Designing a nanobody against a bacterial plasmid stabilization system protein

How does a binder cover a surface where greasy and charged side chains lie side by side? This largely helical site on a bacterial plasmid stabilization system protein mixes leucines and valines with glutamates, arginines and amides. Burying hydrocarbon is generally favorable, but polar groups that lose their water need new partners. All structures and binding effects described here are computed, and however reasonable they look, none has been measured.

Target sequence: MNATLVLLPEAKKDVEHAYRWYEEQSLGLGMEFLRCLEVILTSIQHTPTIYPTVQGTCRRAILRRFPYAVFFEIEQERNSCTVYSVFHCAQDPDKWQERLT

Starting nanobody: DVQLVESGGGLVQPGGSLRLSCAASGFTNNTRSIGWFRQAPGKEREFIGAISLLVDLTYYEVSEKGRFTISRDNSKNTLYLQMNSLRPEDTAVYYCAAIDVSVGGSYTYYWGQGTLVTVSS

Predicted starting complex, target first:
């Protein structure tokens, strides 16, 4: 599948907050986070079904080198994947679940 | 093929402003960011900021103090760097770059030829 990737505004904010936090911890670390995220987003575009569903039709892809997960849904009829959130793995599941409506 | 052509460099007085342009074309399916770097004489090339194409987010080096603004005209495939309150230490060759990211996590940089900015009295 070569899907159109759609990030909700809240998901874009999630990425910006994570990027800034990592850069404040160590110069260059935010860049590494963003590149790792882009690897996972690229994989979601091409083979979204390799990632397991975690609630209903919502799927979760975990980054390799950072404790973050991408929560997304496949919209087959539109050939698209919608990203609802990019959350630290220790965050409250209720926060990403609230974005599913 | 990826092609990046910078323009707008030149001589400018301290405190002045300058806008650089980058005409960009030929992005690959793996192109993820387009941005600006600079290299002062005798120094390593340093990151200024970029726009993430998948995330649609403009981001800057953490030490950036808001003097530089990156924007893009999607209809013209042009990236801009607006530089305000220029200082002599901003003297450098400014490069536009496209950054490709593979599924395997490797980065490929495509560079323009650079445009020289000189800040001097």
């Amino acid at each position: 599948m070569n899907a159109t990737l759609v990030l909700l505004p809240e998901a874009k904010k999630d990425v910006e907050h994570a990027y800034r936090w990592y850069e404040e911890q160590s110069l260059g670390l935010g860049m590494e986070f963003l590149r790792c995220l882009e690897v996972i987003l690229t994989s979601i575009q091409h083979t979204p079904t390799i990632y397991p569903t975690v609630q209903g039709t919502c799927r979760r892809a975990i980054l390799r080198r950072f404790p973050y997960a991408v929560f997304f849904e496949i919209e087959q009829e539109r050939n698209s994947c919608t990203v609802y959130s990019v959350f630290h793995c220790a965050q409250d599941p209720d926060k990403w679940q609230e974005r599913l409506t | 093929d990826v092609q990046l052509v910078e323009s707008g460099g030149g001589l400018v007085q301290p405190g002045g402003s300058l806008r650089l342009s980058c005409a960009a074309s030929g992005f690959t399916n793996n192109t993820r960011s387009i941005g600006w770097f600079r290299q002062a004489p005798g120094k390593e090339r340093e990151f200024i900021g970029a726009i993430s194409l998948l995330v649609d987010l403009t981001y800057y080096e953490v030490s950036e103090k808001g003097r530089f603004t990156i924007s893009r005209d999607n209809s013209k495939n042009t990236l801009y760097l607006q530089m305000n309150s220029l200082r002599p230490e901003d003297t450098a060759v400014y490069y536009c770059a496209a950054i490709d990211v593979s599924v395997g996590g490797s980065y490929t940089y495509y560079w323009g030829q650079g445009t020289l900015v000189t800040v001097s009295s």

Numbering runs sequentially along each chain and follows no antibody scheme. Every substitution is in the binder, and each mutant is compared with the parent sequence, the best design up to that point.

(1) The substitution p.Arg32Glu reverses a charge in the binder's first binding loop, CDR1, where the arginine lies against target Glu38 and Thr42 and hydrogen-bonds to the latter. The predicted effect is strongly negative. No reliable bound arrangement emerges, possibly because the new carboxylate repels target Glu38.

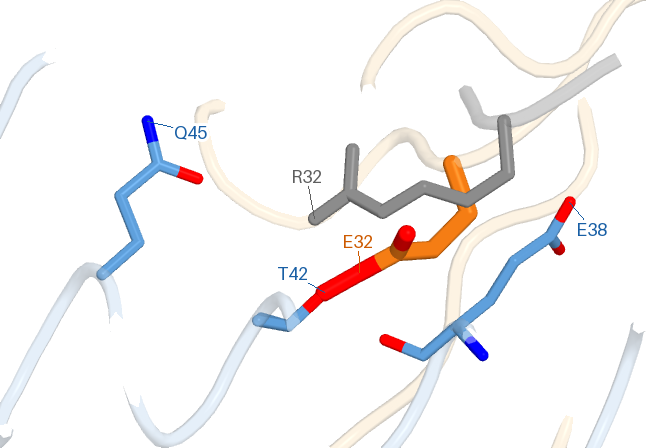
The p.Arg32Glu site, with the old side chain in gray, the new one in orange, and target Glu38, Thr42 and Gln45 in blue. In every panel, a dashed line is a polar contact in that particular model; the text counts only contacts that most of the models share.

(2) In p.Asn29Pro, proline replaces a CDR1 asparagine that has no consistent target contact. Predicted binding is essentially unchanged. The proline only grazes target Asn2 and Gln45, so it probably contributes little. Some contacts elsewhere disappear without evident cost, including the salt bridge from binder Asp56 to target Lys12.

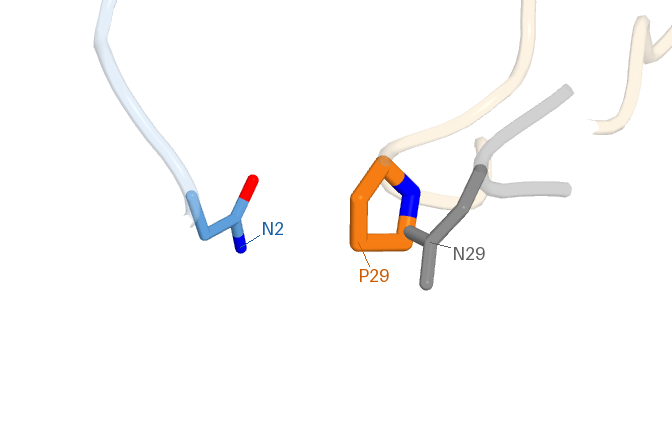
The p.Asn29Pro site beside target Asn2.

(3) In CDR2, p.Val55Gln replaces a valine resting on target Leu7 and Val15. The predicted effect is neutral. Glutamine keeps only the Val15 contact, while new hydrogen bonds from CDR1 to target Asn2 and His46 may offset losses here and elsewhere.

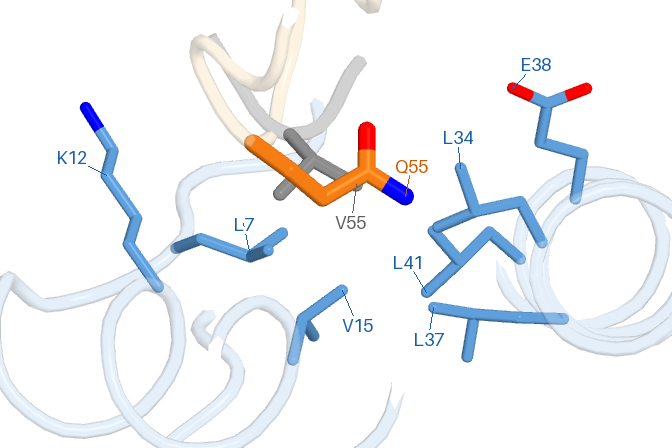
The p.Val55Gln site among target residues including Leu7, Lys12 and Val15.

(4) With p.Leu57Phe, an aromatic ring replaces the CDR2 leucine that touches target Glu16. Predicted binding stays about level. The ring reaches target Tyr19 and Leu34 instead, but other contacts lapse, including that of binder Val55 with target Leu7, suggesting an even trade.

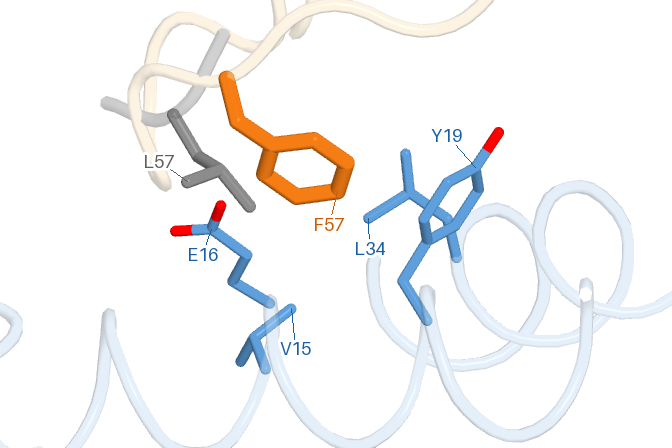
The p.Leu57Phe site with target Glu16, Tyr19 and Leu34.

(5) The same leucine, lying against target Glu16, becomes tyrosine in p.Leu57Tyr. Predicted binding is weaker. The ring touches target Glu16 and Tyr19, and binder Tyr59 loses its hydrogen bond to target Arg35. Since phenylalanine is tolerated, the added hydroxyl is a likelier cause than the ring.

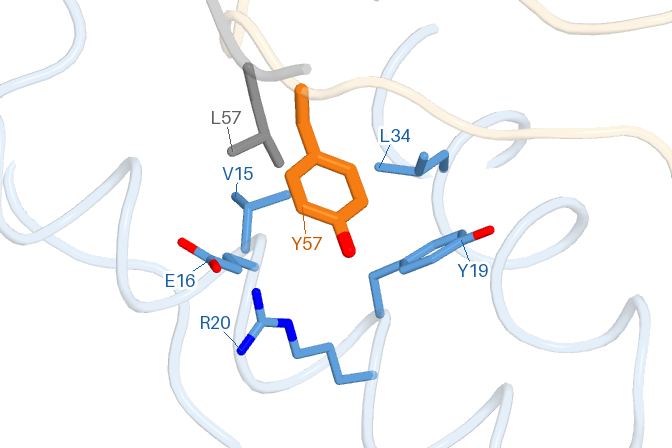
The p.Leu57Tyr site with target Glu16, Tyr19 and Arg20.

(6) Next, p.Arg32Ala trims the side chain that meets target Glu38 and Thr42 to a methyl group. The prediction hardly moves. Alanine still touches Glu38, which binder Leu54 now also reaches. Arginine's length and charge apparently bring little net benefit here.

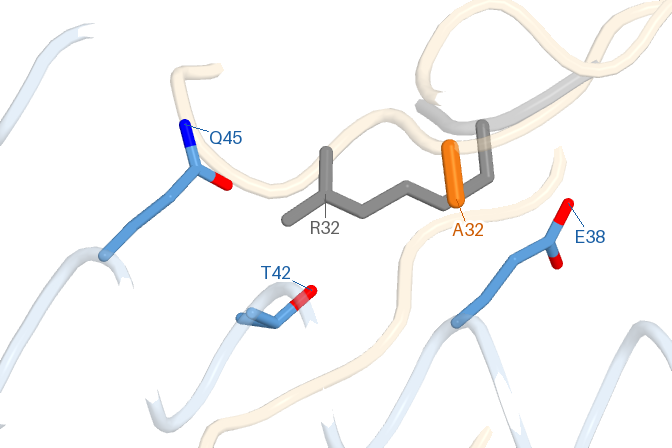
The p.Arg32Ala site facing target Glu38, Thr42 and Gln45.

(7) The substitution p.Ser33Thr adds a methyl group to a CDR1 serine that hydrogen-bonds to target Arg35. Its predicted effect is negligible. Threonine bonds to both Arg35 and Glu38 of the target, but the binder framework loses contacts with target Tyr19 and Glu23, perhaps cancelling the gain. The starting design remains the parent sequence.

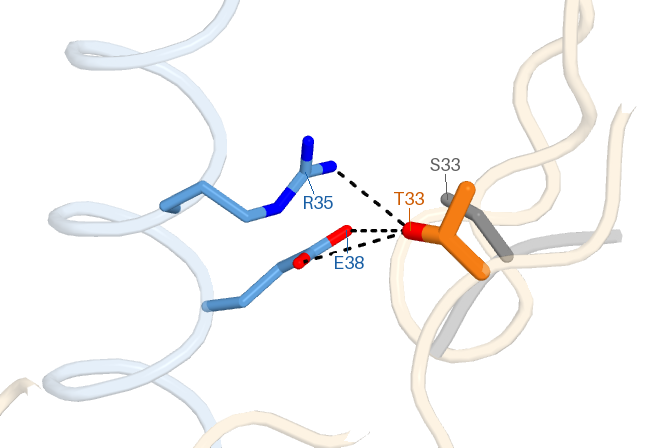
The p.Ser33Thr site beside target Arg35 and Glu38.

(8) In p.Arg32Tyr, a phenol ring replaces the flexible, charged side chain on target Glu38 and Thr42. Predicted binding is much stronger, and this mutant becomes the parent sequence. The tyrosine lies against target Leu5, Glu38, Leu41 and Gln45, hydrogen-bonding to Gln45 and the Thr42 backbone. The binder shifts, so that its Asn29 bonds to target Asn2 and Gln45, while its Ser52 and Tyr59 lose hydrogen bonds. The gain plausibly comes from one side chain covering leucines and satisfying polar groups at once.

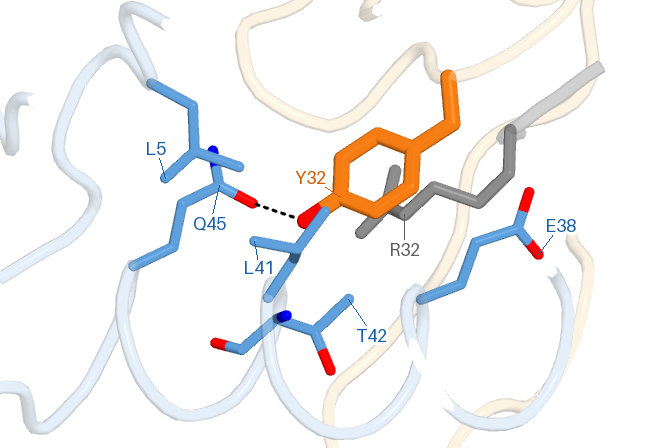
The p.Arg32Tyr site with target Leu5, Glu38, Leu41, Thr42 and Gln45.

(9) With p.Tyr32Leu, an aliphatic side chain replaces the tyrosine that covers target Leu5 and Leu41 and bonds to Thr42 and Gln45. The predicted effect is sharply negative. The complex can no longer be modelled with confidence, so its contacts are unknown, but hydrophobicity alone seems unable to replace tyrosine's reach and hydroxyl.

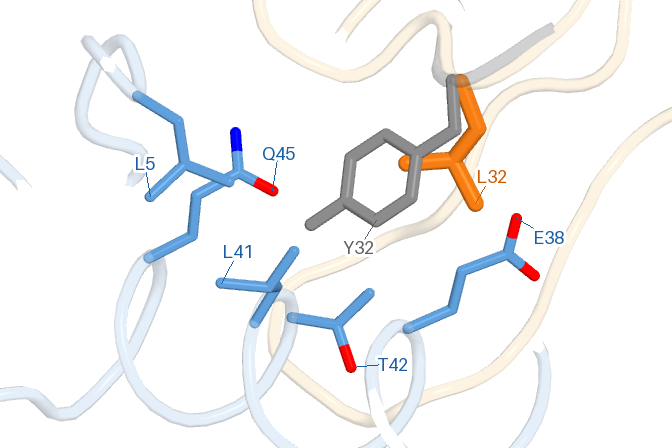
The p.Tyr32Leu mutant overlaid on the parent's pose, near target Leu5, Leu41 and Gln45.

(10) The substitution p.Asn29Ser shortens a residue that now bonds to the backbone of target Asn2 and, through its own backbone, to target Gln45. Predicted binding is far weaker. Serine still bonds to both residues, although the bond to Asn2 no longer involves that residue's backbone. Asparagine's reach may matter, but so small a difference does not fully explain the loss.

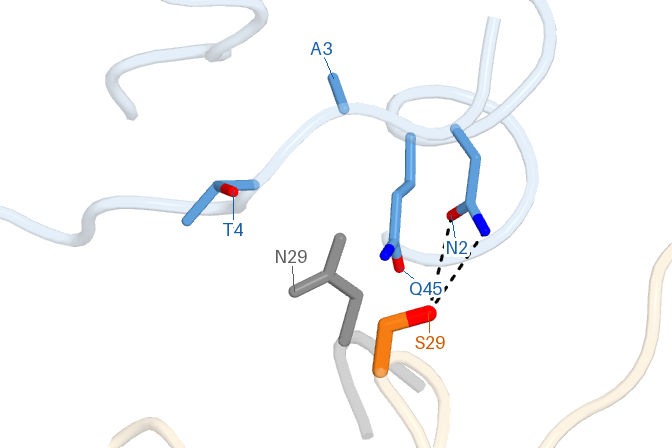
The p.Asn29Ser site with target Asn2, Ala3, Thr4 and Gln45.

(11) In CDR3, p.Tyr107Arg replaces a tyrosine that hydrogen-bonds to target Glu38. The predicted effect is positive, and the parent sequence now carries p.Arg32Tyr + p.Tyr107Arg. Arginine forms a salt bridge with Glu38 and lies against target Arg35, while binder Asn30 gains a hydrogen bond to target Asn2. Attraction to the glutamate presumably outweighs repulsion between the two arginines.

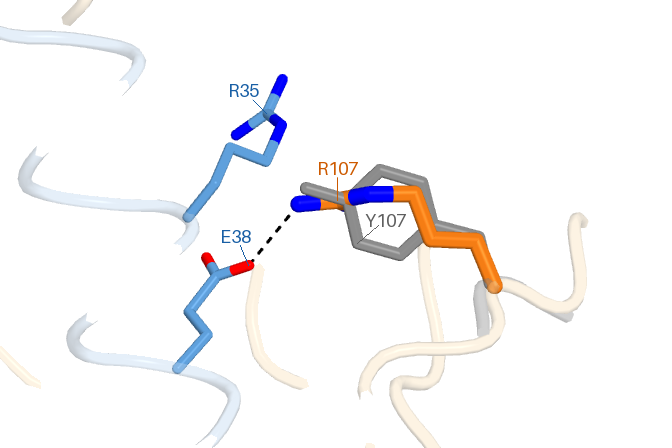
The p.Tyr107Arg site beside target Arg35 and Glu38.

(12) The substitution p.Tyr32Trp enlarges the ring that rests on target Leu5, Glu38, Leu41 and Thr42. This mutant has weaker predicted binding. Tryptophan keeps that packing and bonds to Thr42, but lacks tyrosine's bonds to target Gln45 and the Thr42 backbone. Binder Asn30 and Val101 also lose contacts, so the bulkier ring may fit its surroundings less well.

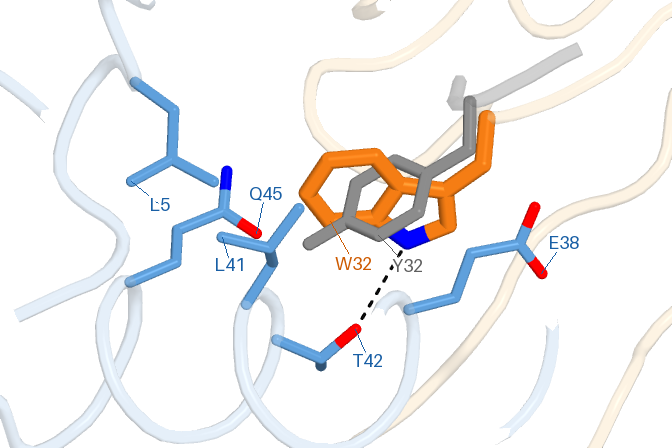
The p.Tyr32Trp site with target Leu5, Leu41, Thr42 and Gln45.

(13) With p.Ser33Gly, the binder loses a side chain that now only brushes target Glu38. Predicted binding is much the same, and the parent sequence stands. Glycine makes no persistent contact. Together with the threonine result, this suggests that the position contributes little.

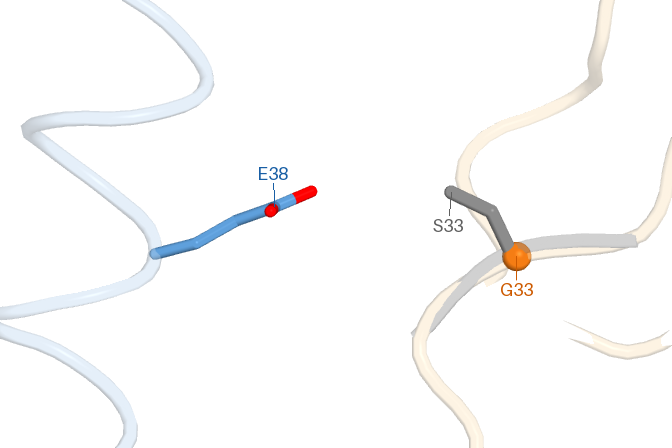
The p.Ser33Gly site near target Glu38.

(14) In p.Tyr32Ile, a branched hydrocarbon replaces the ring spanning target Leu5, Glu38, Leu41 and Thr42. A large negative effect is predicted. Isoleucine touches only Glu38, and binder Asn29 and Asn30 lose their hydrogen bonds to the target's N-terminal segment. The tyrosine may therefore help position its neighbors in the loop.

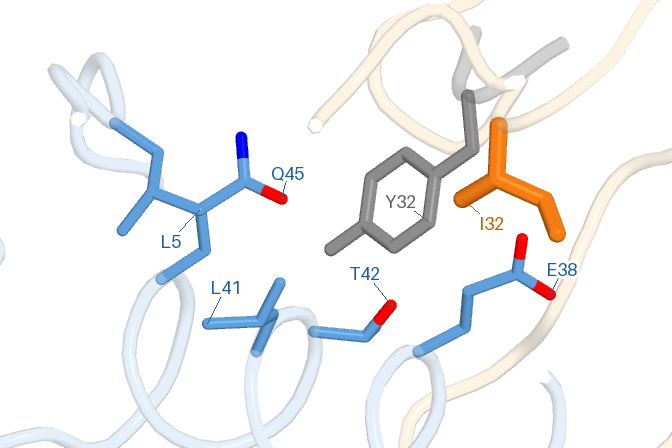
The p.Tyr32Ile site with target Leu5, Glu38, Leu41 and Thr42.

(15) The substitution p.Asn30Val removes a CDR1 amide that hydrogen-bonds to target Asn2 and Gln45. No clear change in binding is predicted, so the parent sequence is kept. Valine merely skims both residues. Those hydrogen bonds may be worth little more than the bonds to water that they replace.

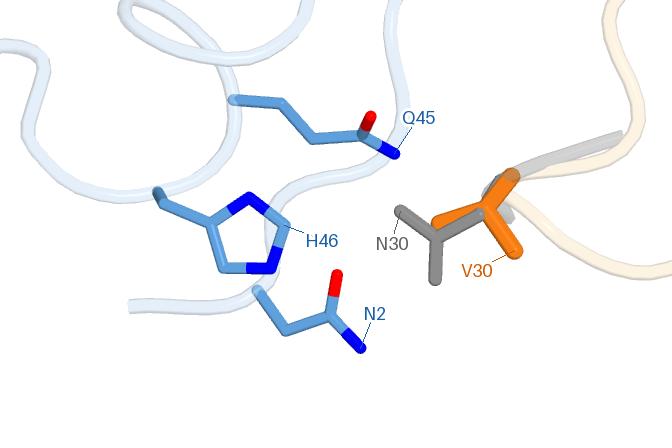
The p.Asn30Val site beside target Asn2, Gln45 and His46.

(16) In p.Val55Thr, a hydroxyl replaces one methyl of the valine now touching target Lys12 and Val15. Predicted binding becomes much weaker. Threonine makes only glancing contact there, and despite some gains elsewhere, binder Asn29 loses its bonds to target Asn2, Thr4 and Gln45. Lost packing on Val15 may unsettle the interface. Polarity alone is a doubtful explanation, because glutamine keeps that contact and is tolerated, albeit in an earlier parent sequence.

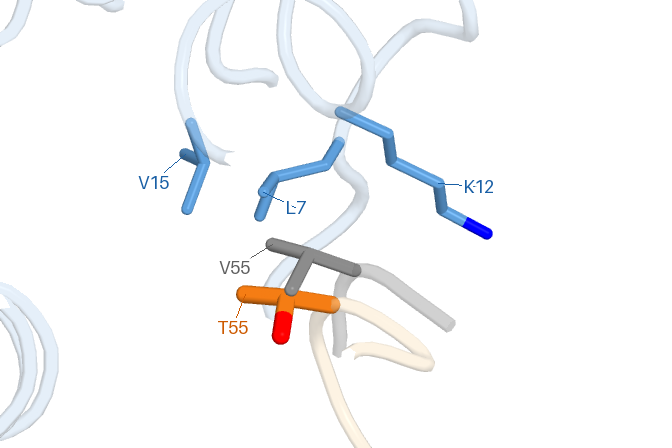
The p.Val55Thr site with target Leu7, Lys12 and Val15.

The best design overall is p.Arg32Tyr + p.Tyr107Arg. Its interface is modelled with confidence, and its predicted binding is much stronger than that of the starting nanobody.

Final sequence: DVQLVESGGGLVQPGGSLRLSCAASGFTNNTYSIGWFRQAPGKEREFIGAISLLVDLTYYEVSEKGRFTISRDNSKNTLYLQMNSLRPEDTAVYYCAAIDVSVGGSRTYYWGQGTLVTVSS

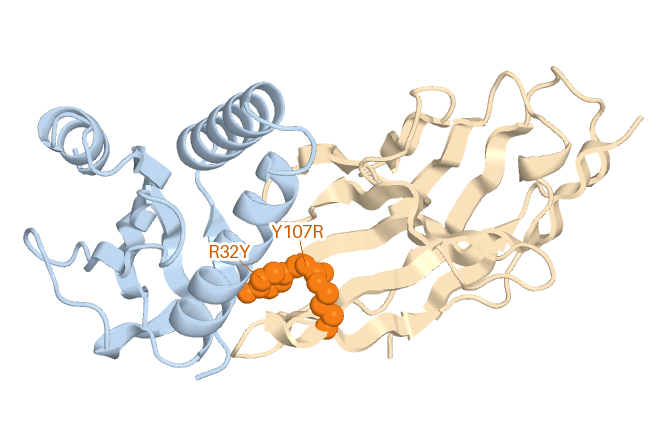
The final complex, with the target in pale blue, the binder in pale orange, and the side chains changed by p.Arg32Tyr + p.Tyr107Arg as orange spheres.

Above all, the predictions favor tyrosine at binder position 32, where it covers target Leu5 and Leu41 and bonds to target Thr42 and Gln45. Tryptophan does less well, and leucine, isoleucine and glutamate fare far worse. With the tyrosine in place, they favor binder Asn29 against the target's N-terminal segment, binder Val55 against target Val15, and binder Arg107 paired with target Glu38.

Binder position 57, near target Tyr19 and Leu34, accepts leucine or phenylalanine in the starting design, while positions 30 and 33 tolerate the substitutions tried. The predictions argue against tyrosine at 57, threonine at 55 and serine at 29. On this mixed surface, they favor close nonpolar packing combined with polar groups that reach specific partners.